The surface this nanobody covers on its target, a bacterial VapC toxin family PIN domain ribonuclease, has three main parts. A helical face carries a mix of hydrophobic and charged side chains, a stretch of strand near the N-terminus offers backbone hydrogen bonds, and a loop near the C-terminus presents a tryptophan. All structures and binding effects described here are computed, and none has been measured.

Target sequence: MAVIQKFKNMEVGQIAISSISVSELQHGVSKSKYREQNSKRLEEFLTPFQILPYDEQASQFYGGIRSQIENQGDIIGPLDLLIAAHALSRNLTLFTNNEKEFKRVPTLRIENWAN

Starting nanobody: QVQLQESGGGLVQAGGSLKLSCTASGLTSSIIEMGWFRQIARKKREFVASIIPLFGFTNYLDSVKGRFIISRDDAKNTLYLQMNSLKPEDTAVYYCAALELTKVGGRYTATPYWGQGTQVTVSS

Here is the predicted structure of the unmutated complex.
């Protein structure tokens, strides 16, 4: 399931997106019938987002969070866990409607559309 | 300004189906996602389904996946929720929602817009 999660800097309200989510969108383009047209549409769609690369710091958070969740006896989807670790590594709030899934991640700040 | 109006709610027996509609006006290219939420009295609004217009990527609440289908008709600016195999626990007010990114002070922020809701009641 391709899930596009958004990050939010609560002080300024800036919307960001993980490069992991952009990878899922790029897969959507590659699967589409009109690849060139849809590539341009994706570029326009991404314009307002700050794109954050998933980096070594995010990987370190991922390792710690995964270990904690396993010790709790919980399961989170692999892509969701990467995105959660990314948000934590950047001290950003995860803007998502899937609160039930992400509340399993210790210390992660979550906001939904209904807030 | 975005305005959303739901329709298609009603009373239905368990196992039955309903199709909700949400007509939208004032939509701009800055709307990046649309969806459905539901609310049982004295509880928080619960996410049900969403769709990203760009490629039709969909998300569903686990308990409705396989039973509910979100879709759009771009020509009519209408969002749909086909609800099949309805259960009493699906009883709620269903809200249409749209997420807009707007530029304020040189930065983009996300603003959700909501319809007024339509009642769905599933009898056992």
């Amino acid at each position: 399931m391709a899930v596009i999660q958004k990050f939010k800097n609560m002080e300024v309200g800036q919307i960001a997106i993980s490069s992991i989510s952009v990878s899922e969108l790029q897969h959507g383009v590659s699967k589409s019938k009109y690849r060139e047209q849809n590539s341009k549409r994706l570029e326009e769609f991404l314009t307002p987002f700050q794109i954050l690369p998933y980096d070594e710091q995010a990987s370190q958070f991922y390792g710690g969070i995964r270990s904690q969740i396993e010790n709790q006896g919980d399961i989170i989807g692999p892509l969701d866990l990467l995105i959660a670790a990314h948000a934590l590594s950047r001290n950003l709030t995860l803007f998502t409607n899937n609160e039930k899934e992400f509340k399993r991640v210790p210390t992660l700040r979550i906001e939904n559309w209904a807030n | 300004q975005v305005q959303l109006q739901e329709s298609g709610g009603g009373l239905v027996q368990a196992g039955g189906s309903l199709k909700l509609s949400c007509t939208a006006s004032g939509l701009t290219s800055s709307i990046i996602e649309m969806g459905w939420f539901r609310q049982i009295a004295r509880k928080k609004r619960e996410f049900v389904a969403s769709i990203i217009p760009l490629f039709g990527f969909t998300n569903y609440l686990d308990s409705v996946k396989g039973r509910f289908i979100i879709s759009r008709d771009d020509a009519k600016n209408t969002l749909y929720l086909q609800m099949n195999s309805l259960k009493p626990e699906d009883t709620a007010v269903y809200y249409c929602a749209a997420l807009e990114l707007t530029k304020v002070g040189g930065r983009y922020t996300a603003t959700p817009y909501w319809g007024q809701g339509t009642q769905v009641t599933v009898s056992s």

Residues are numbered sequentially along each chain, not by an antibody scheme. At the start, the binder's CDR2 loop lies on the helices around target Leu25 and Phe45. CDR3 reaches from target Ile15 across Phe95 to Trp113, which also meets the nanobody's framework. Each mutant is made from, and compared with, the best design so far, called the template.

## Mutant 1: T109S

Binder Thr109, in CDR3, rests against target Gly13. Changing it to serine is predicted to weaken binding. Serine only grazes target Gly13 and Ile15, and neighbouring binder Ala110 loses target Phe95. The threonine methyl group may help seat this part of the loop, and Thr109 stays.

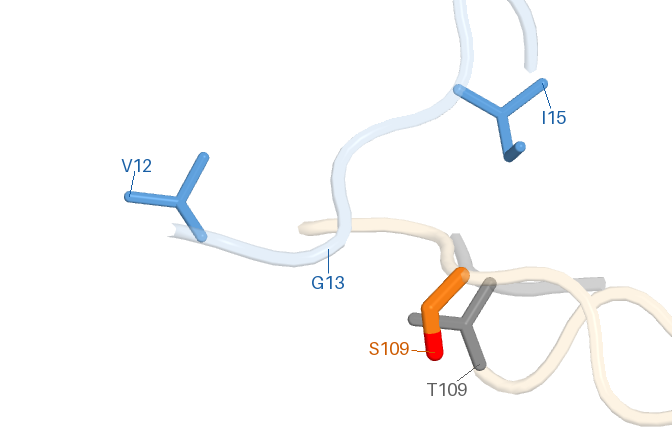
T109S, with the old side chain in gray, the new one in orange and target Val12, Gly13 and Ile15 in blue. Each close-up shows one of several predicted models, with close polar atoms joined by dashes; a bond that most other predictions lack is treated as absent in the text.

## Mutant 2: F57L

In CDR2, binder Phe57 lies against target Ile4, Leu25 and Gly28. Leucine is predicted to be tolerated, without a gain that would change the template. It makes only faint contact with target Met1, Ala2 and Leu25, suggesting that the ring's packing is not essential.

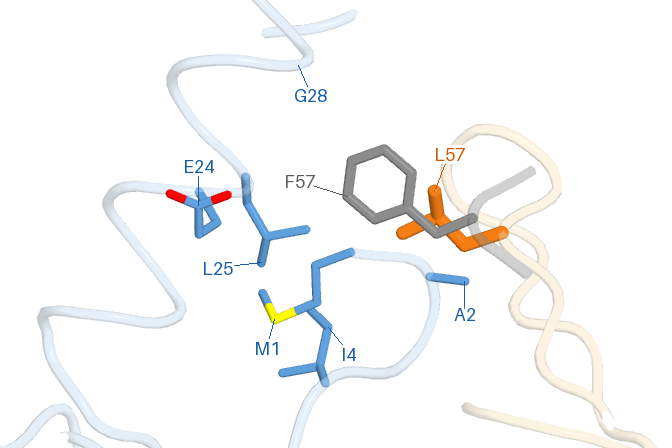
F57L with target residues including Ile4, Leu25 and Gly28.

## Mutant 3: F55T/L99I/Y108H

Binder Phe55 touches target Leu25, Val29, Asn38 and Leu42, while binder Leu99 sits among target Lys6, Phe95 and Trp113. Binder Tyr108 leans on target Pro48 and shares a backbone hydrogen bond with target Ile15.

Together the edits are predicted to be severely damaging, and all are dropped. No reliable bound arrangement emerges, so contacts cannot explain the loss or single out an edit.

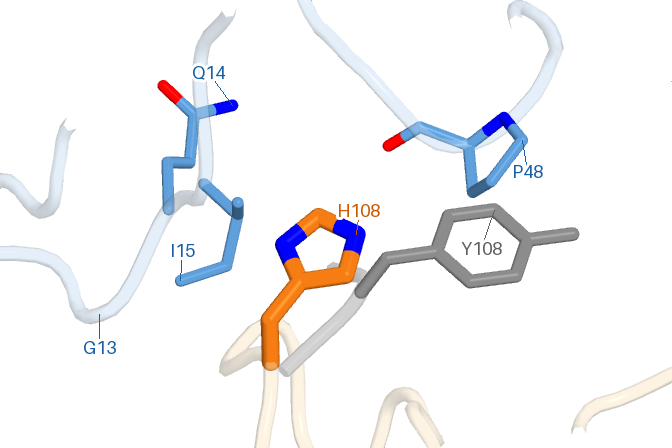
Y108H with target Gly13, Gln14, Ile15 and Pro48.

## Mutant 4: R107F

Binder Arg107, in CDR3, touches target Val12. The predicted effect of phenylalanine is neutral, so the template keeps arginine. The ring settles against target Gln14 instead, which suggests that a positive charge here matters little in this template.

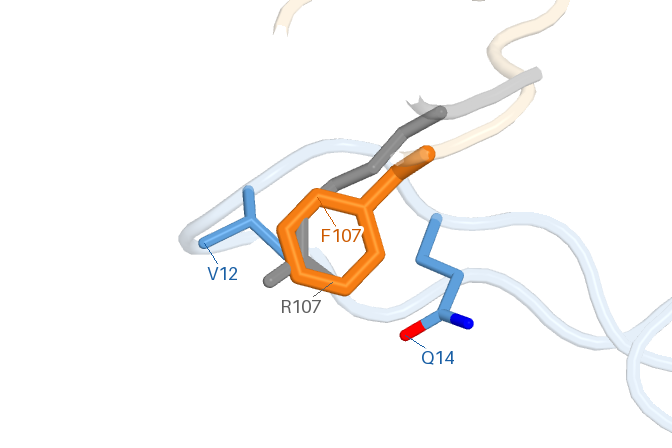
R107F beside target Val12 and Gln14.

## Mutant 5: Y108K

Lysine replaces binder Tyr108, which contacts target Pro48 and the backbone of Ile15. The edit is expected to hurt binding and is discarded. Lysine keeps both interactions and adds a hydrogen bond to the backbone of target Thr47, so local contacts do not explain the result. One possibility is the cost of partly removing a charge from water.

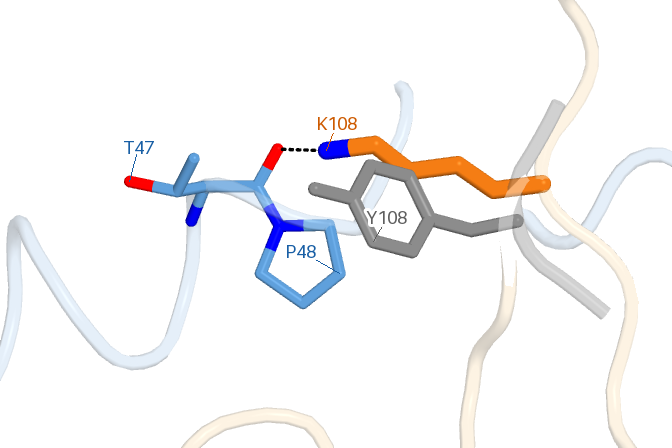
Y108K next to target Thr47 and Pro48.

## Mutant 6: L54V/Y108M/A110L

Binder Leu54 covers target Arg41, Leu42 and Phe45. Binder Tyr108 meets target Ile15 and Pro48, and binder Ala110 faces target Ile15 and Phe95. The combination is predicted to strengthen binding and becomes the template.

Binder Val54 retains only target Arg41. Binder Met108 now pairs its backbone with target Gly13 and lies along Gln14, Ile15 and Pro48, while binder Leu110 extends its reach to target Lys6. Binder Arg107 also gains a hydrogen bond to the backbone of target Met10. CDR3 may fit the strand better, though no single edit can take the credit.

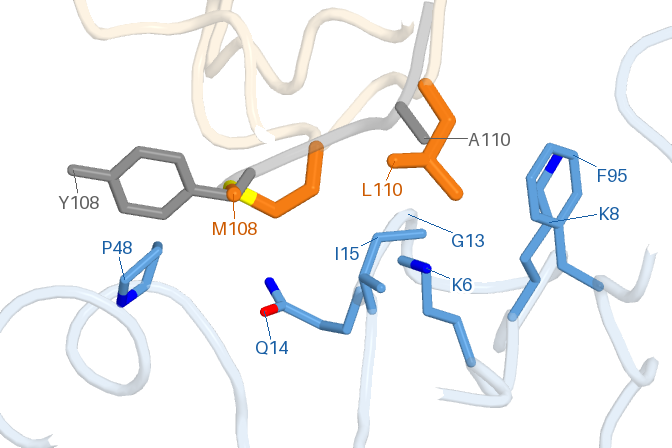
Y108M/A110L among target residues including Lys6, Gly13, Ile15, Pro48 and Phe95.

## Mutant 7: V54I/N59K/L99V

Binder Val54 touches target Arg41, binder Asn59 meets target Met1 and Val3, and binder Leu99 spans target Phe95 and Trp113. The predicted effect of these edits is strongly negative, and the template stands.

Binder Ile54 adds target Phe45 and binder Lys59 keeps the same neighbours, but binder Val99 no longer reaches target Phe95. Lost packing there is a plausible cause, although the other edits may contribute.

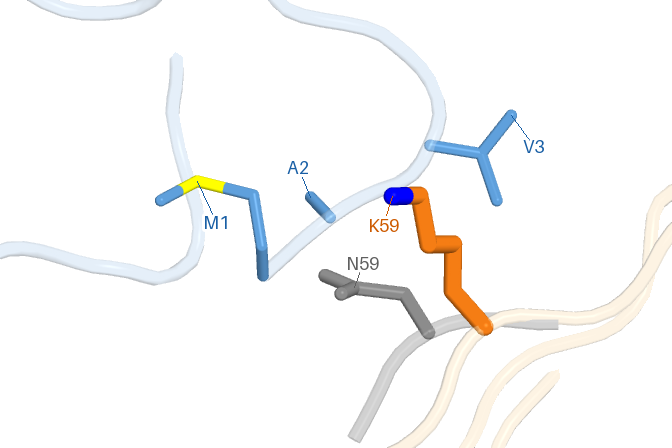
N59K near target Met1, Ala2 and Val3.

## Mutant 8: F55A

Binder Phe55 now lies on target Arg41, Leu42 and Phe45. Trimming it to alanine is predicted to be advantageous, and the edit is carried forward. Alanine tucks against target Asn38, while binder Pro53 gains target Phe45 and binder Val54 gains target Leu42. Removing the ring probably lets CDR2 settle more closely on the helix.

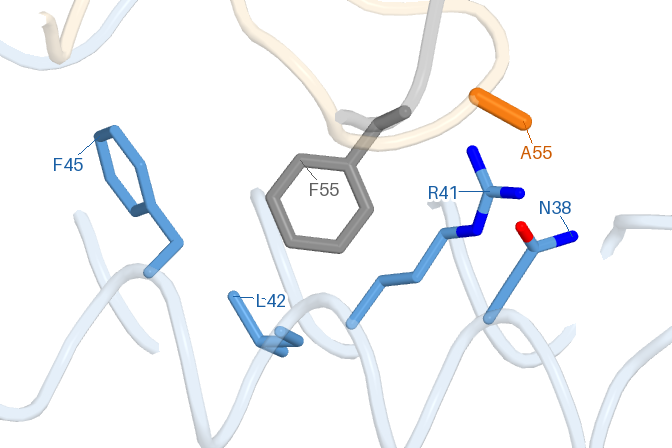
F55A with target Asn38, Arg41, Leu42 and Phe45.

## Mutant 9: P53G

Binder Pro53, which touches target Phe45, becomes glycine. Predicted binding is about the same, so proline stays. Glycine merely brushes target Arg41, implying that neither proline's contact nor its rigidity is crucial.

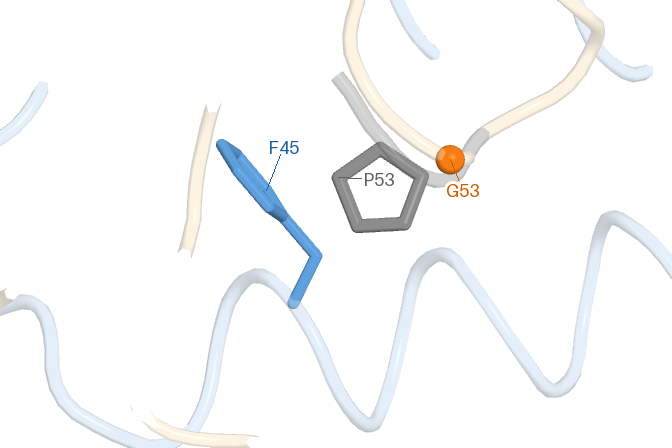
P53G beside target Phe45.

## Mutant 10: L99Q

Binder Leu99 sits against the rings of target Phe95 and Trp113. Glutamine is predicted to weaken binding and is not kept. It touches both rings and adds a hydrogen bond to target Lys6, but that bond probably fails to repay the cost of placing a polar amide in a hydrophobic site.

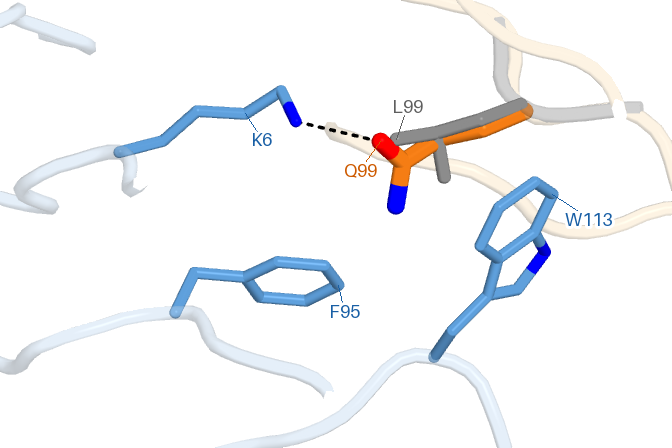
L99Q among target Lys6, Phe95 and Trp113.

## Mutant 11: A55I/L101I/M108I

Binder Ala55 touches target Asn38, and binder Leu101 contacts target Ile15, Pro48 and Phe49. Binder Met108 rests on target Gln14 and pairs with the backbone of Gly13. Making all three isoleucine is expected to hurt, leaving the template unchanged.

Binder Ile55 moves onto target Arg41 and Leu42, while its neighbours Pro53 and Val54 lose contacts with that helix. Binder Ile101 gives up target Ile15, which binder Ile108 picks up. Renewed bulk at position 55 may push CDR2 away, but its effect is not isolated.

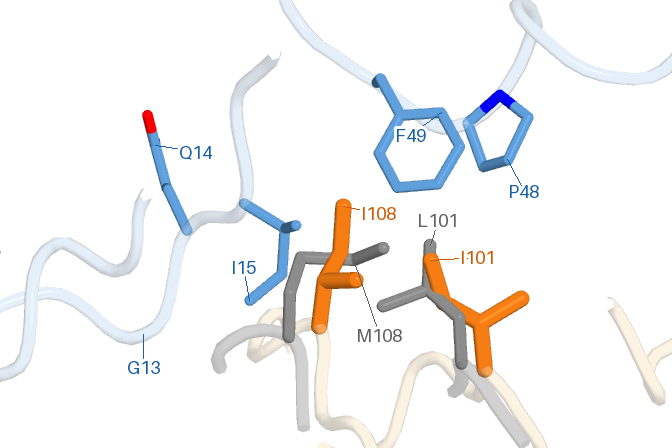
L101I/M108I with target Gly13, Gln14, Ile15, Pro48 and Phe49.

## Mutant 12: L101V

Binder Leu101, against target Ile15, Pro48 and Phe49, is shortened to valine. The predicted effect is positive, making this the new template. Valine lets go of target Phe49 but holds the other two, while binder Ile32, Ala55 and Leu99 gain target Phe45, Gly28 and Lys6, respectively. The smaller side chain may allow a better fit across the interface.

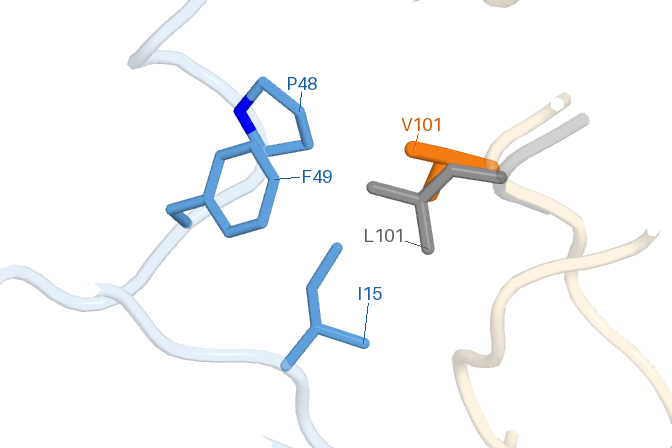
L101V against target Ile15, Pro48 and Phe49.

## Mutant 13: P112Y

Binder Pro112, late in CDR3, lies against target Trp113. Tyrosine is predicted to weaken binding greatly and is rejected. It still touches the tryptophan, but binder Ala97 no longer does, and binder Arg107 loses its hydrogen bond to target Met10. Proline's compact, rigid ring probably helps shape the loop around the tryptophan.

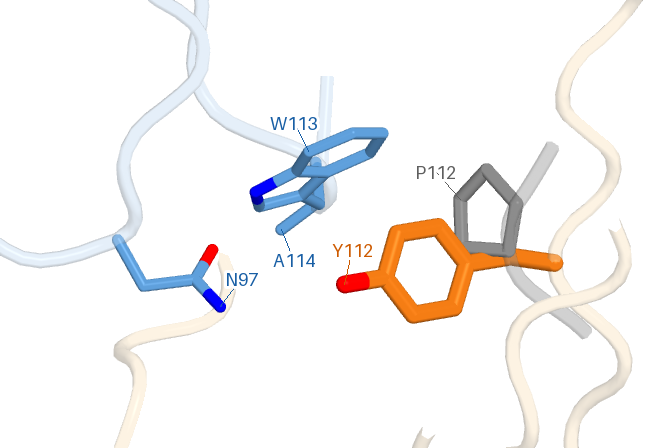
P112Y with target Asn97, Trp113 and Ala114.

## Mutant 14: P53I

In this template, binder Pro53 only skims target Arg41. Isoleucine is predicted to be highly damaging, so proline remains. The new side chain finds no stable partner, and binder Ala55 loses both its packing and its backbone hydrogen bond with target Asn38. Since glycine is tolerated in an earlier template, the likely problem is branched bulk distorting the loop.

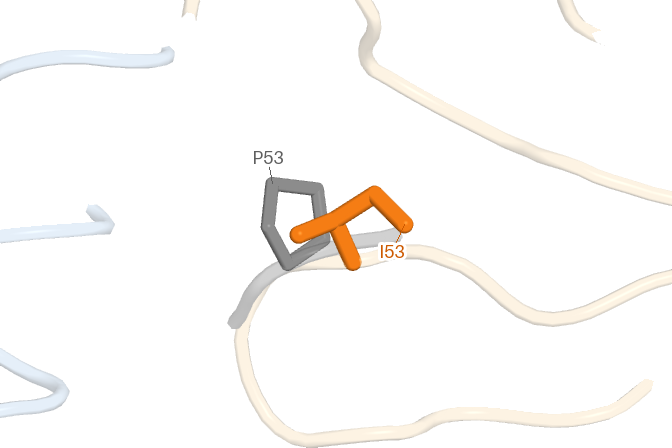
P53I, with no target residue near enough to be drawn.

## Mutant 15: G35F/I52V/R107L

Binder Gly35 lightly contacts target Trp113, and binder Ile52 meets target Phe45. Binder Arg107 lies along target Val12 and Gly13 and hydrogen bonds to the backbone of Met10 and Glu11. These edits are expected to hurt badly, and none is kept.

Binder Val52 retains its contact, but binder Leu107 loses arginine's hydrogen bonds. Binder Phe35 presses on target Trp113, which parts from binder Glu33 and Ala97. Crowding at the tryptophan, the lost bonds or both could be responsible.

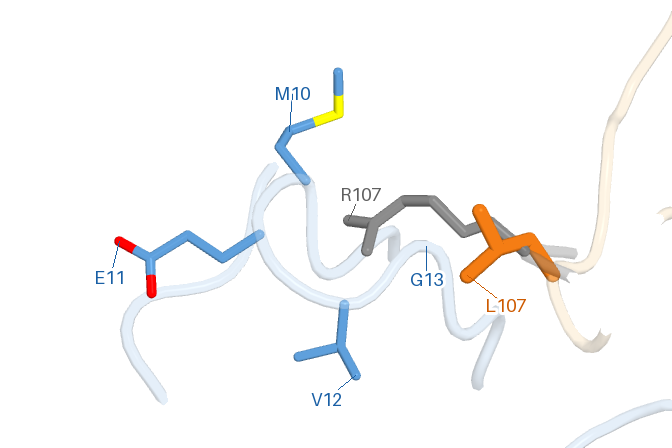
R107L alongside target Met10, Glu11, Val12 and Gly13.

## Mutant 16: A98W

Binder Ala98 has only marginal contact with target Trp113. Tryptophan is predicted to leave binding essentially unchanged and is not adopted. It makes no lasting contact with the target, so the side chain probably points away from the interface.

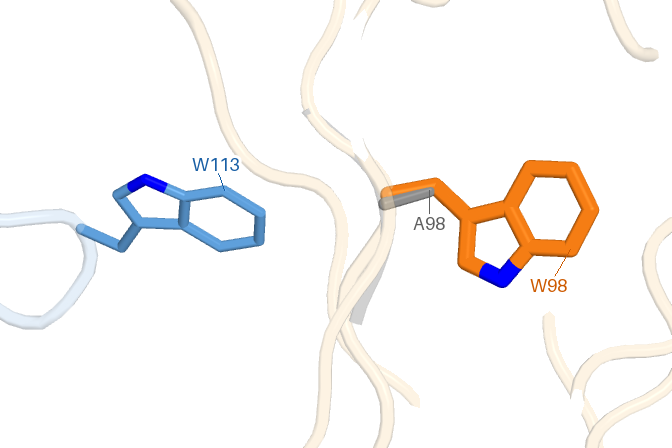
A98W near target Trp113.

## The resulting design

The best design is mutant 12, which carries L54V/F55A/L101V/Y108M/A110L. It is predicted to bind far better than the starting nanobody, and its interface is modelled with confidence.

Final sequence: QVQLQESGGGLVQAGGSLKLSCTASGLTSSIIEMGWFRQIARKKREFVASIIPVAGFTNYLDSVKGRFIISRDDAKNTLYLQMNSLKPEDTAVYYCAALEVTKVGGRMTLTPYWGQGTQVTVSS

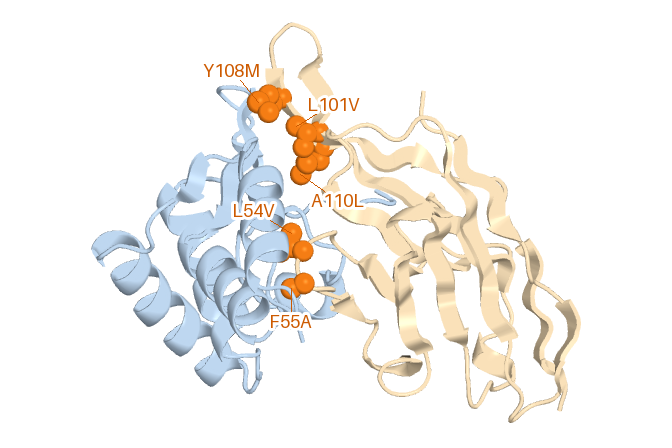
The whole final complex, with the target in pale blue, the binder in pale orange and side chains that differ from the start as orange spheres.

## What this target wants

The predictions favor a snug hydrophobic cradle for target Trp113, built from binder Phe37, Ala97, Leu99, Pro112 and Trp114, with binder Glu33 forming a salt bridge to target Lys6 alongside. Leucine suits binder position 99, apparently because it is nonpolar and long enough to reach target Phe95 too.

Along the target's N-terminal strand, the favored binder uses Arg107 and the backbone of Met108 to hydrogen bond with the target's backbone. Binder Thr109 bonds to target Lys8, and hydrophobic binder Leu110 covers target Ile15 and Phe95. Met108 and Leu110, like Val54, are supported only as part of a combination.

Smaller side chains are favored at two binder positions: valine at 101, against target Ile15 and Pro48, and alanine at 55, against target Asn38. Binder Ile32, Ile52 and Val54 supply nonpolar packing around target Phe45.

The predictions argue against bulk at binder positions 53, 55 and 112, glutamine at 99, lysine at 108 and serine at 109. They favor keeping hydrophobic contacts nonpolar, even where a polar side chain would add a hydrogen bond.